Side-chain substitutions in a minibinder against a PucR family regulator

The surface covered by the binder was a stretch of strands, with flanking helices and loops, on a PucR family transcriptional regulator from an unclassified Collinsella. The 63-residue minibinder paired one strand with the target's strands and laid a helix alongside. All structures and binding outcomes here were computed, and none was tested by experiment.

Target sequence, possibly a single domain: MLAPYDGGLLFVATSDSEQTLDVERIAQALTELIEVSGIDGGAEGLGISDILFGDEAVAQAISQAIYAQRLSCQRAEGPVRYTQLGILKTVMPFAETPEMRSFSEAILSPIREHDSEHGSELESTLAAFIENDRRIERTAKQTSQHPNTIRYRLDKVTALTGLSYKCAPEMEQLSLAYAIERARSLQ

Starting binder: MLKLKDKEAVPEDQAEEYLKELARKNPSIAVIIKRKGMTPERIQEIVDGAPEFLRKFEEKYNR

Co-folded model of the target and the binder:
Amino acid sequence: MLAPYDGGLLFVATSDSEQTLDVERIAQALTELIEVSGIDGGAEGLGISDILFGDEAVAQAISQAIYAQRLSCQRAEGPVRYTQLGILKTVMPFAETPEMRSFSEAILSPIREHDSEHGSELESTLAAFIENDRRIERTAKQTSQHPNTIRYRLDKVTALTGLSYKCAPEMEQLSLAYAIERARSLQ
Amino acid sequence: MLKLKDKEAVPEDQAEEYLKELARKNPSIAVIIKRKGMTPERIQEIVDGAPEFLRKFEEKYNR
Repeated sequence: MLAPYDGGLLFVATSDSEQTLDVERIAQALTELIEVSGIDGGAEGLGISDILFGDEAVAQAISQAIYAQRLSCQRAEGPVRYTQLGILKTVMPFAETPEMRSFSEAILSPIREHDSEHGSELESTLAAFIENDRRIERTAKQTSQHPNTIRYRLDKVTALTGLSYKCAPEMEQLSLAYAIERARSLQ
Repeated sequence: MLKLKDKEAVPEDQAEEYLKELARKNPSIAVIIKRKGMTPERIQEIVDGAPEFLRKFEEKYNR
């Protein structure tokens, strides 16, 4: 099924076999259809659902494709598959609950207050660290900063939150707080 | 949508198992794509051509 959706094109497929749902071929075929139709504008996202079964599969697939397309647009990094969202797909249904908001706020608020008071970039540095696989050198390169600057800022995050980026259980809490905030921003 | 179904008589006490089996045999996927220059008219032209696209897609992937 092809249908209009919010200034874009929605494709929904149901097959009698799992083997006939080739995600990459479907995405390529849709891209080719748009190109032969003469639409040559810039990409505004391509989102792909998981492969779903059951009575609610179509509705769930559409919901997943919406989230993936929004992320694809925001990152400008090409197609996004819902299965590639990692922890975000687990957090998204609960991100607005009082429990999740309280958890993320308790961790992020001290960082935000410090950044507001001192004109610092601790929260953005933490976000970049998480997005760069928790690697100091990659974070430094992406932010055009020296690795020691990244370490200093993350040490400051530790001082403000009580959670060390060097301690796996504590870093997981920092990552979860960030994931909750990210999931809320996509809604 | 592509759909293939066998009709079988199913006792009511096995209806849950039958529905689970159908769900396992009917996978679904959705894809959303947006581009600049997608006007309502252009989107509608693509949608009006959908039967031909779906037919070619089914032939290519359904052996």

Each trial altered the running best, initially the starting binder, and was compared with it. Substitutions always refer to the binder.

The first trial, P27Y/Y61F, was favored by the calculation. At the start of the strand, tyrosine kept proline's backbone hydrogen bond with target S15, gave up L21 and reached D16 and I51. In the second helix, Y61 had touched only target R25, whereas phenylalanine also met D22 and I26. Broader coverage may explain the gain, though the two substitutions were not separated here. Both were carried forward.

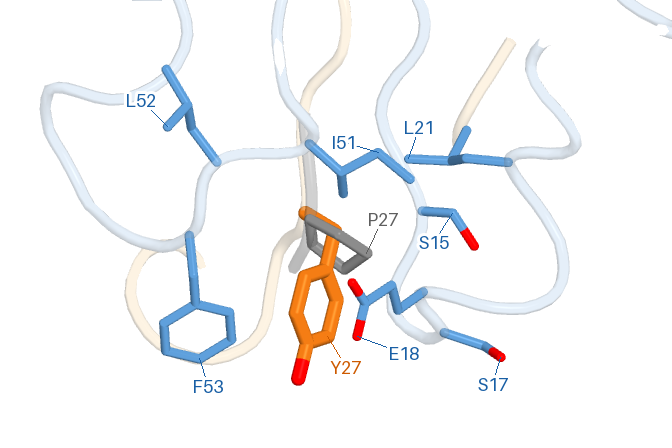
P27Y near target S15, E18, I51 and F53, with the old side chain gray, the new one orange and target residues blue. These views use one predicted model apiece and draw its polar contacts as dashes; the text counts only contacts that most of the models share.

With I29Q/A50L, the modelled interaction got weaker. Strand residue I29 had rested against target A13, L21, V23 and I48. Glutamine kept V23, reached I51 and hydrogen bonded to the S49 backbone, but lost the other side-chain contacts. In the second helix, leucine touched target L2 just as alanine had. A polar amide in a hydrophobic site was the likelier liability.

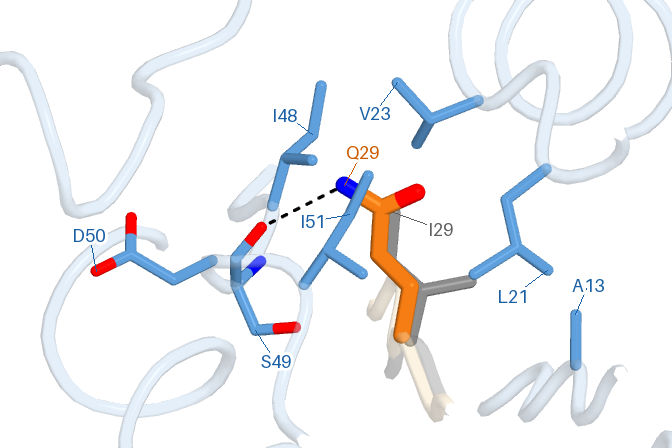
I29Q among target A13, L21, V23 and I48.

V31I/R42E was predicted to bind worse. In mid-strand, the larger isoleucine traded valine's side-chain contacts with target F11 and L46 for I26. In the second helix, glutamate stayed beside target I39 but lost arginine's hydrogen bond to the S37 backbone, since a carboxylate cannot donate to a carbonyl. Either change could have been responsible.

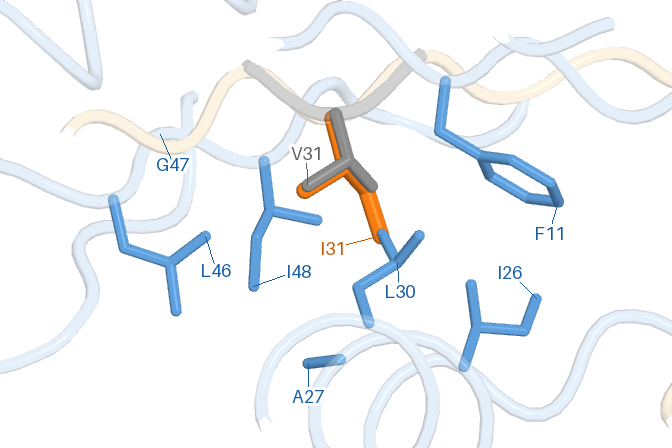
V31I beside target F11, I26, L30 and L46.

The calculation disfavored F53L. From the second helix, the phenylalanine ring had spanned target L2, L30, L33 and I34, and leucine retained only L33. Both side chains are hydrophobic, so the loss probably reflected leucine's smaller size and shorter reach.

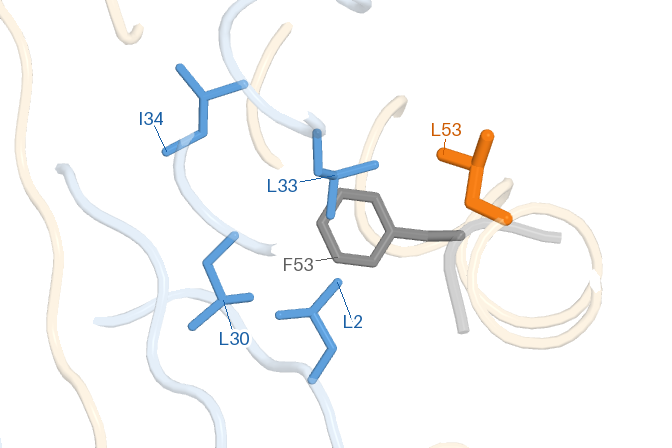
F53L with target L2, L30, L33 and I34.

Y27L/R42Q was computed to be unfavorable. Leucine preserved most of the tyrosine's contacts on the strand but no longer reached target D16. Glutamine, like glutamate before it, kept target I39 and lost the bond to S37. Arginine's length may have mattered at position 42, although it was never replaced alone.

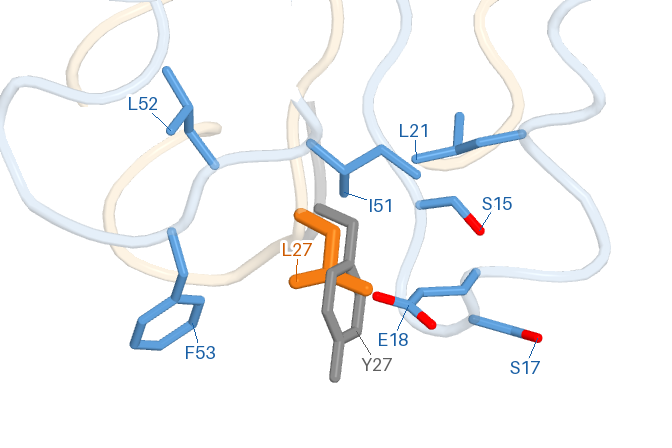
Y27L near target S15, S17, E18, I51 and F53.

R35L was predicted to bind far better. At the end of the strand, arginine had touched target I39, formed a salt bridge with E35 and hydrogen bonded to the G41 backbone. Leucine gave up both polar interactions and settled against I34 and I39. The binder's N-terminal region also gained contacts with target M1, L2 and P4. A nonpolar side chain apparently suited the two isoleucines better than a charged one, though the distant changes may have contributed. This design became the running best.

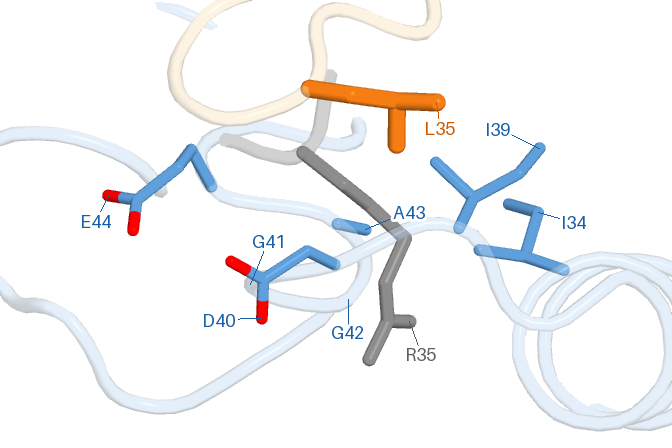
R35L beside target I34, I39 and G41.

The modelled interaction became much weaker with N26I/K36N, in the loops at either end of the strand. Isoleucine added contact with target T14 but lost asparagine's hydrogen bond to the D16 backbone. At position 36, asparagine kept lysine's contact with target E44 and added hydrogen bonds to the G41 and G42 backbones. Removing a positive charge near E44 may have hurt, but the contacts did not explain so large a drop.

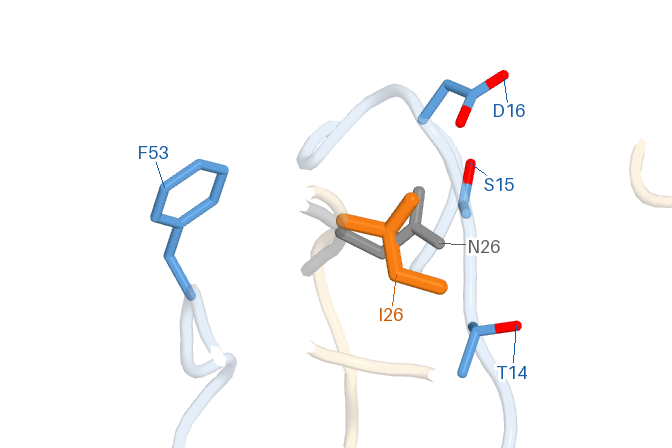
N26I near target T14, S15, D16 and F53.

Y27D was disfavored by the calculation. The strand's backbone bond with target S15 survived, but aspartate touched only D16, abandoning S17, E18, I51 and F53. It removed a broad aromatic surface and put a negative charge near acidic D16 and E18, both plausible costs.

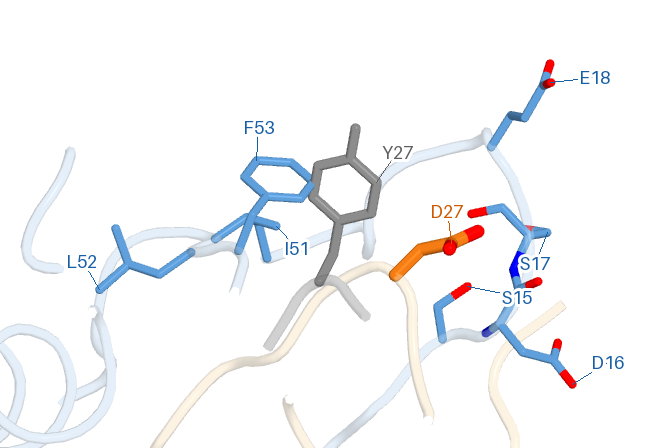
Y27D with target D16, S17, E18, I51 and F53.

For I32Y, the calculation was strongly unfavorable. This strand isoleucine had sat among target Y5, L10, A65, I66 and Q69. Tyrosine kept them all, reached G8 and L9, and hydrogen bonded to the Y5 and D6 backbones. Meanwhile, binder V10 lost its hold on target M1 and L2. The ring may have been too bulky for the site, a reminder that added contacts need not mean a better fit.

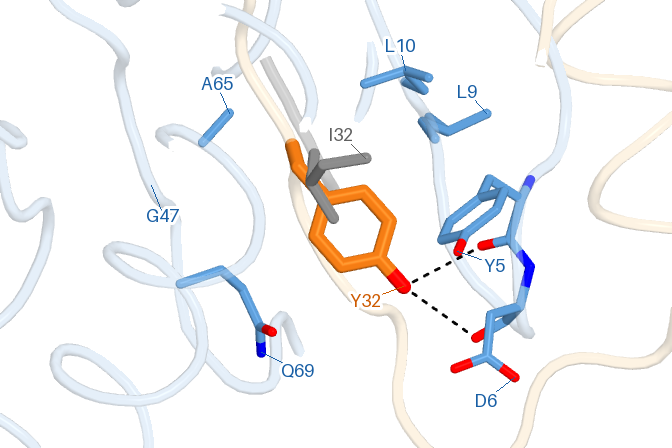
I32Y among target Y5, D6, L10, A65 and Q69.

L19Y/N26Y was predicted to bind much worse. In the first helix, L19 had nestled against target M1, V12, V58 and I62, whereas tyrosine found no lasting partner. In the loop, Y26 lay against target S15 and D16 without asparagine's hydrogen bond to the D16 backbone. Loss of the leucine's hydrophobic cluster seemed the more serious change.

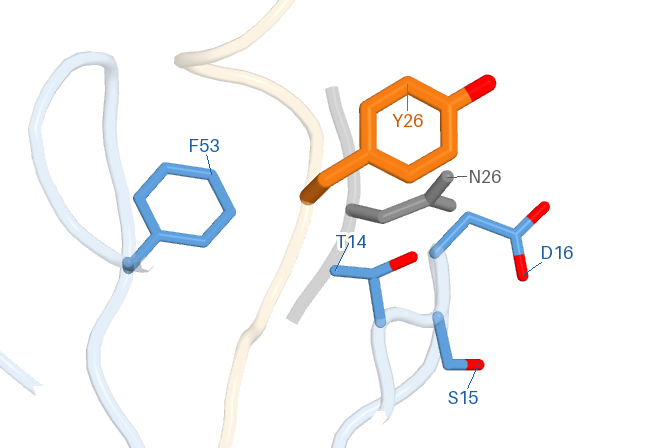
N26Y beside target T14, S15, D16 and F53.

The modelled interaction got stronger with A30V/K60L. On the strand, valine preserved the hydrogen bonds with target S49 and exchanged alanine's contact with A61 for L10, I62 and A65. In the second helix, leucine kept lysine's contacts with target A29, E32 and L33 while losing the salt bridge to E32. Valine, which favors strands, plausibly filled a hydrophobic space, and leucine may have suited A29 and L33. Neither was tested alone, and both joined the running best.

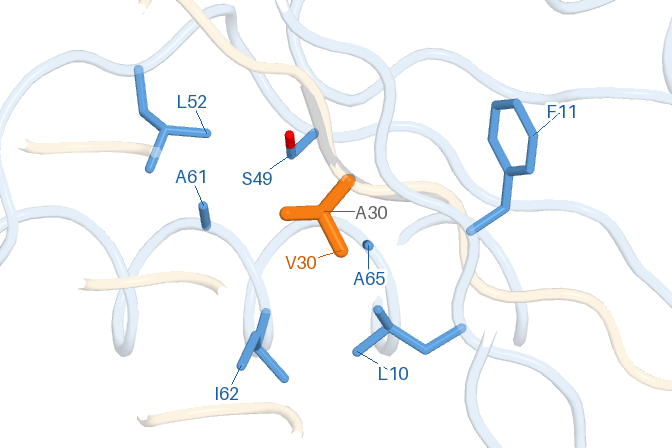
A30V with target L10, S49, A61, I62 and A65.

I33T was computed to be unfavorable. Isoleucine had projected from the strand toward target L30, I34 and L46. Threonine kept L46 and the backbone pairing with L9, and added a hydrogen bond to the G45 backbone. That bond apparently did not repay the lost hydrophobic contact with L30 and I34.

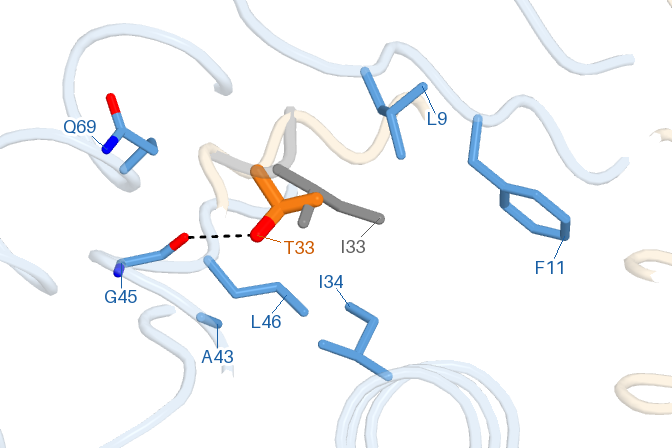
I33T near target L9, I34, G45 and L46.

K20L left predicted binding about the same. Lysine and leucine both touched target D55 and V58 from the first helix, suggesting that the positive charge contributed little. The running best kept lysine.

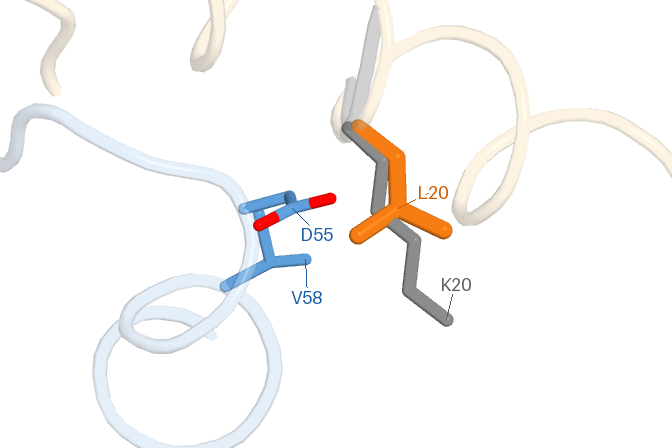
K20L beside target D55 and V58.

The calculation disfavored A23L/I33S. In the first helix, leucine kept alanine's backbone bond with target G54 and reached L52, A57 and V58. On the strand, serine retained the backbone pairing with target L9 but lost L30, I34 and L46. Together with the threonine result, this suggested a need for nonpolar bulk at position 33, while the effect of A23L remained unresolved.

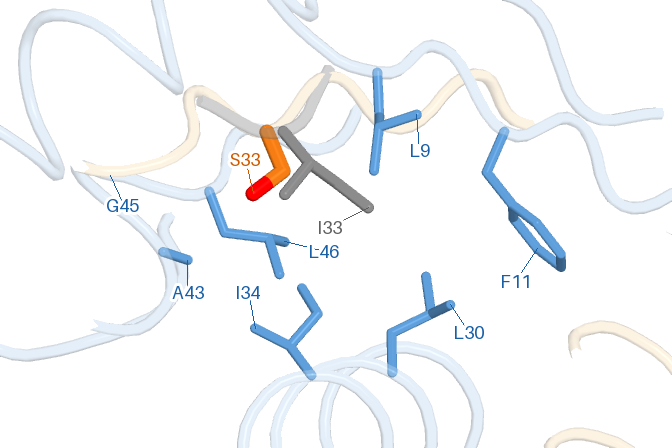
I33S with target L9, L30, I34 and L46.

K34S/K56L was predicted to bind worse. Strand residue K34 had formed a salt bridge and a hydrogen bond with target D6, touched Q69 and paired its backbone with E44 and G45. Serine lost all of these and made a backbone bond with L9 instead. In the second helix, leucine simply kept lysine's contact with target L33, so the disruption around position 34 was the likelier cause.

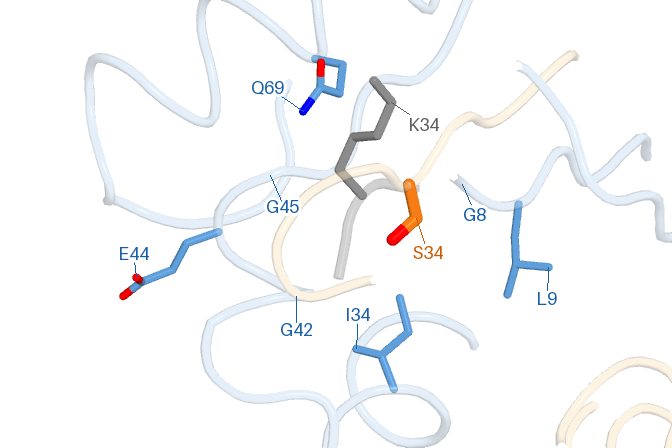
K34S near target L9, E44, G45 and Q69.

F61Y made little difference to the modelled interaction. Restoring the hydroxyl on this helical residue added hydrogen bonds to the target T20 and D22 backbones, while contacts with D22, R25 and I26 persisted. Either ring seemed acceptable, which hinted that P27Y had supplied the gain in the first trial. Phenylalanine was retained.

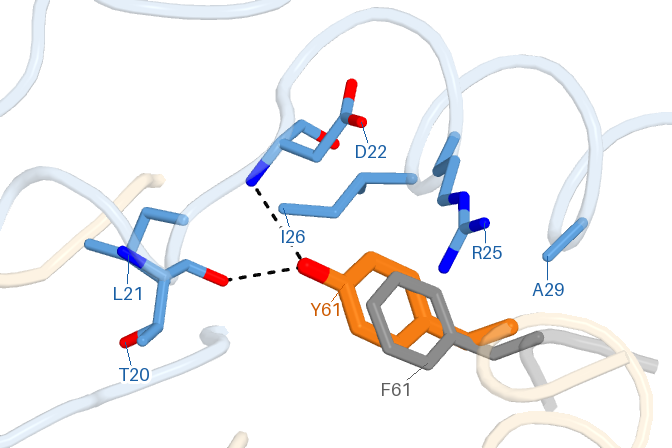
F61Y beside target T20, D22, R25 and I26.

N26Y alone was computed to be roughly neutral and was not adopted. In this running best, the loop asparagine touched only target T14, and tyrosine added S15 and D16. This tolerance pointed to L19Y as the main cause of the earlier large drop, although the background differed and N26 had already lost its bond to D16.

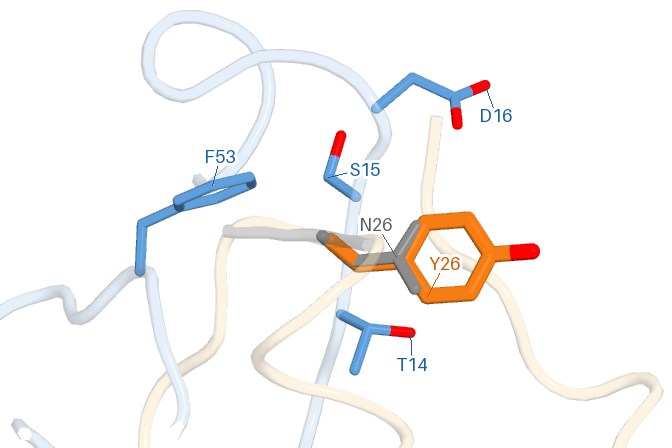
N26Y with target T14, S15, D16 and F53.

The best design overall carried P27Y/A30V/R35L/K60L/Y61F. It was predicted to bind far better than the starting binder, and its interface was modelled with confidence.

Final binder: MLKLKDKEAVPEDQAEEYLKELARKNYSIVVIIKLKGMTPERIQEIVDGAPEFLRKFEELFNR

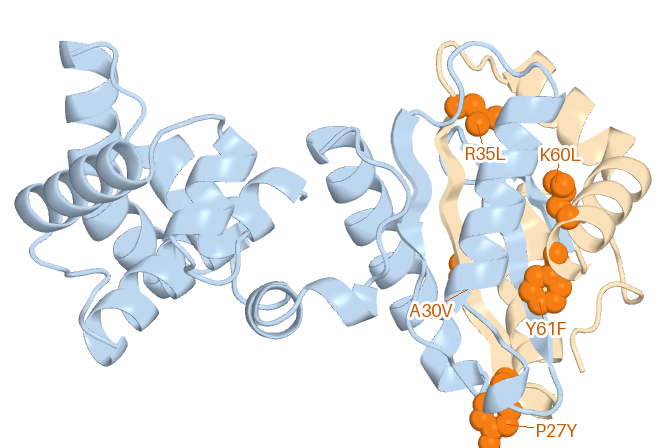
The final complex, with the target pale blue, the binder pale orange and side chains that differ from the start as orange spheres.

Against this target, the predictions favored a binder strand that paired through its backbone and carried well-fitted hydrophobic side chains. The clearest preferences were for binder I32 against target L10, A65 and I66, binder I33 against target L30, I34 and L46, and binder L35 against target I34 and I39. Tyrosine suited position 27, and paired substitutions supported I29, V30 and V31. From the helices, the predictions favored binder F53 spanning target L2, L30 and L33, and probably binder L19 against target V12, V58 and I62. Positions 20 and 61 tolerated the alternatives tried, as did position 26 for tyrosine.

Charge appeared useful at selected sites, most plausibly binder K34 facing target D6, whereas salt bridges at binder positions 35 and 60 proved dispensable in the models. The predictions argued against polar side chains at 33 and probably 29, aspartate at 27, a smaller residue at 53, and tyrosine at 32 and probably 19. New hydrogen bonds did not rescue designs that appeared to empty or overcrowd a hydrophobic site.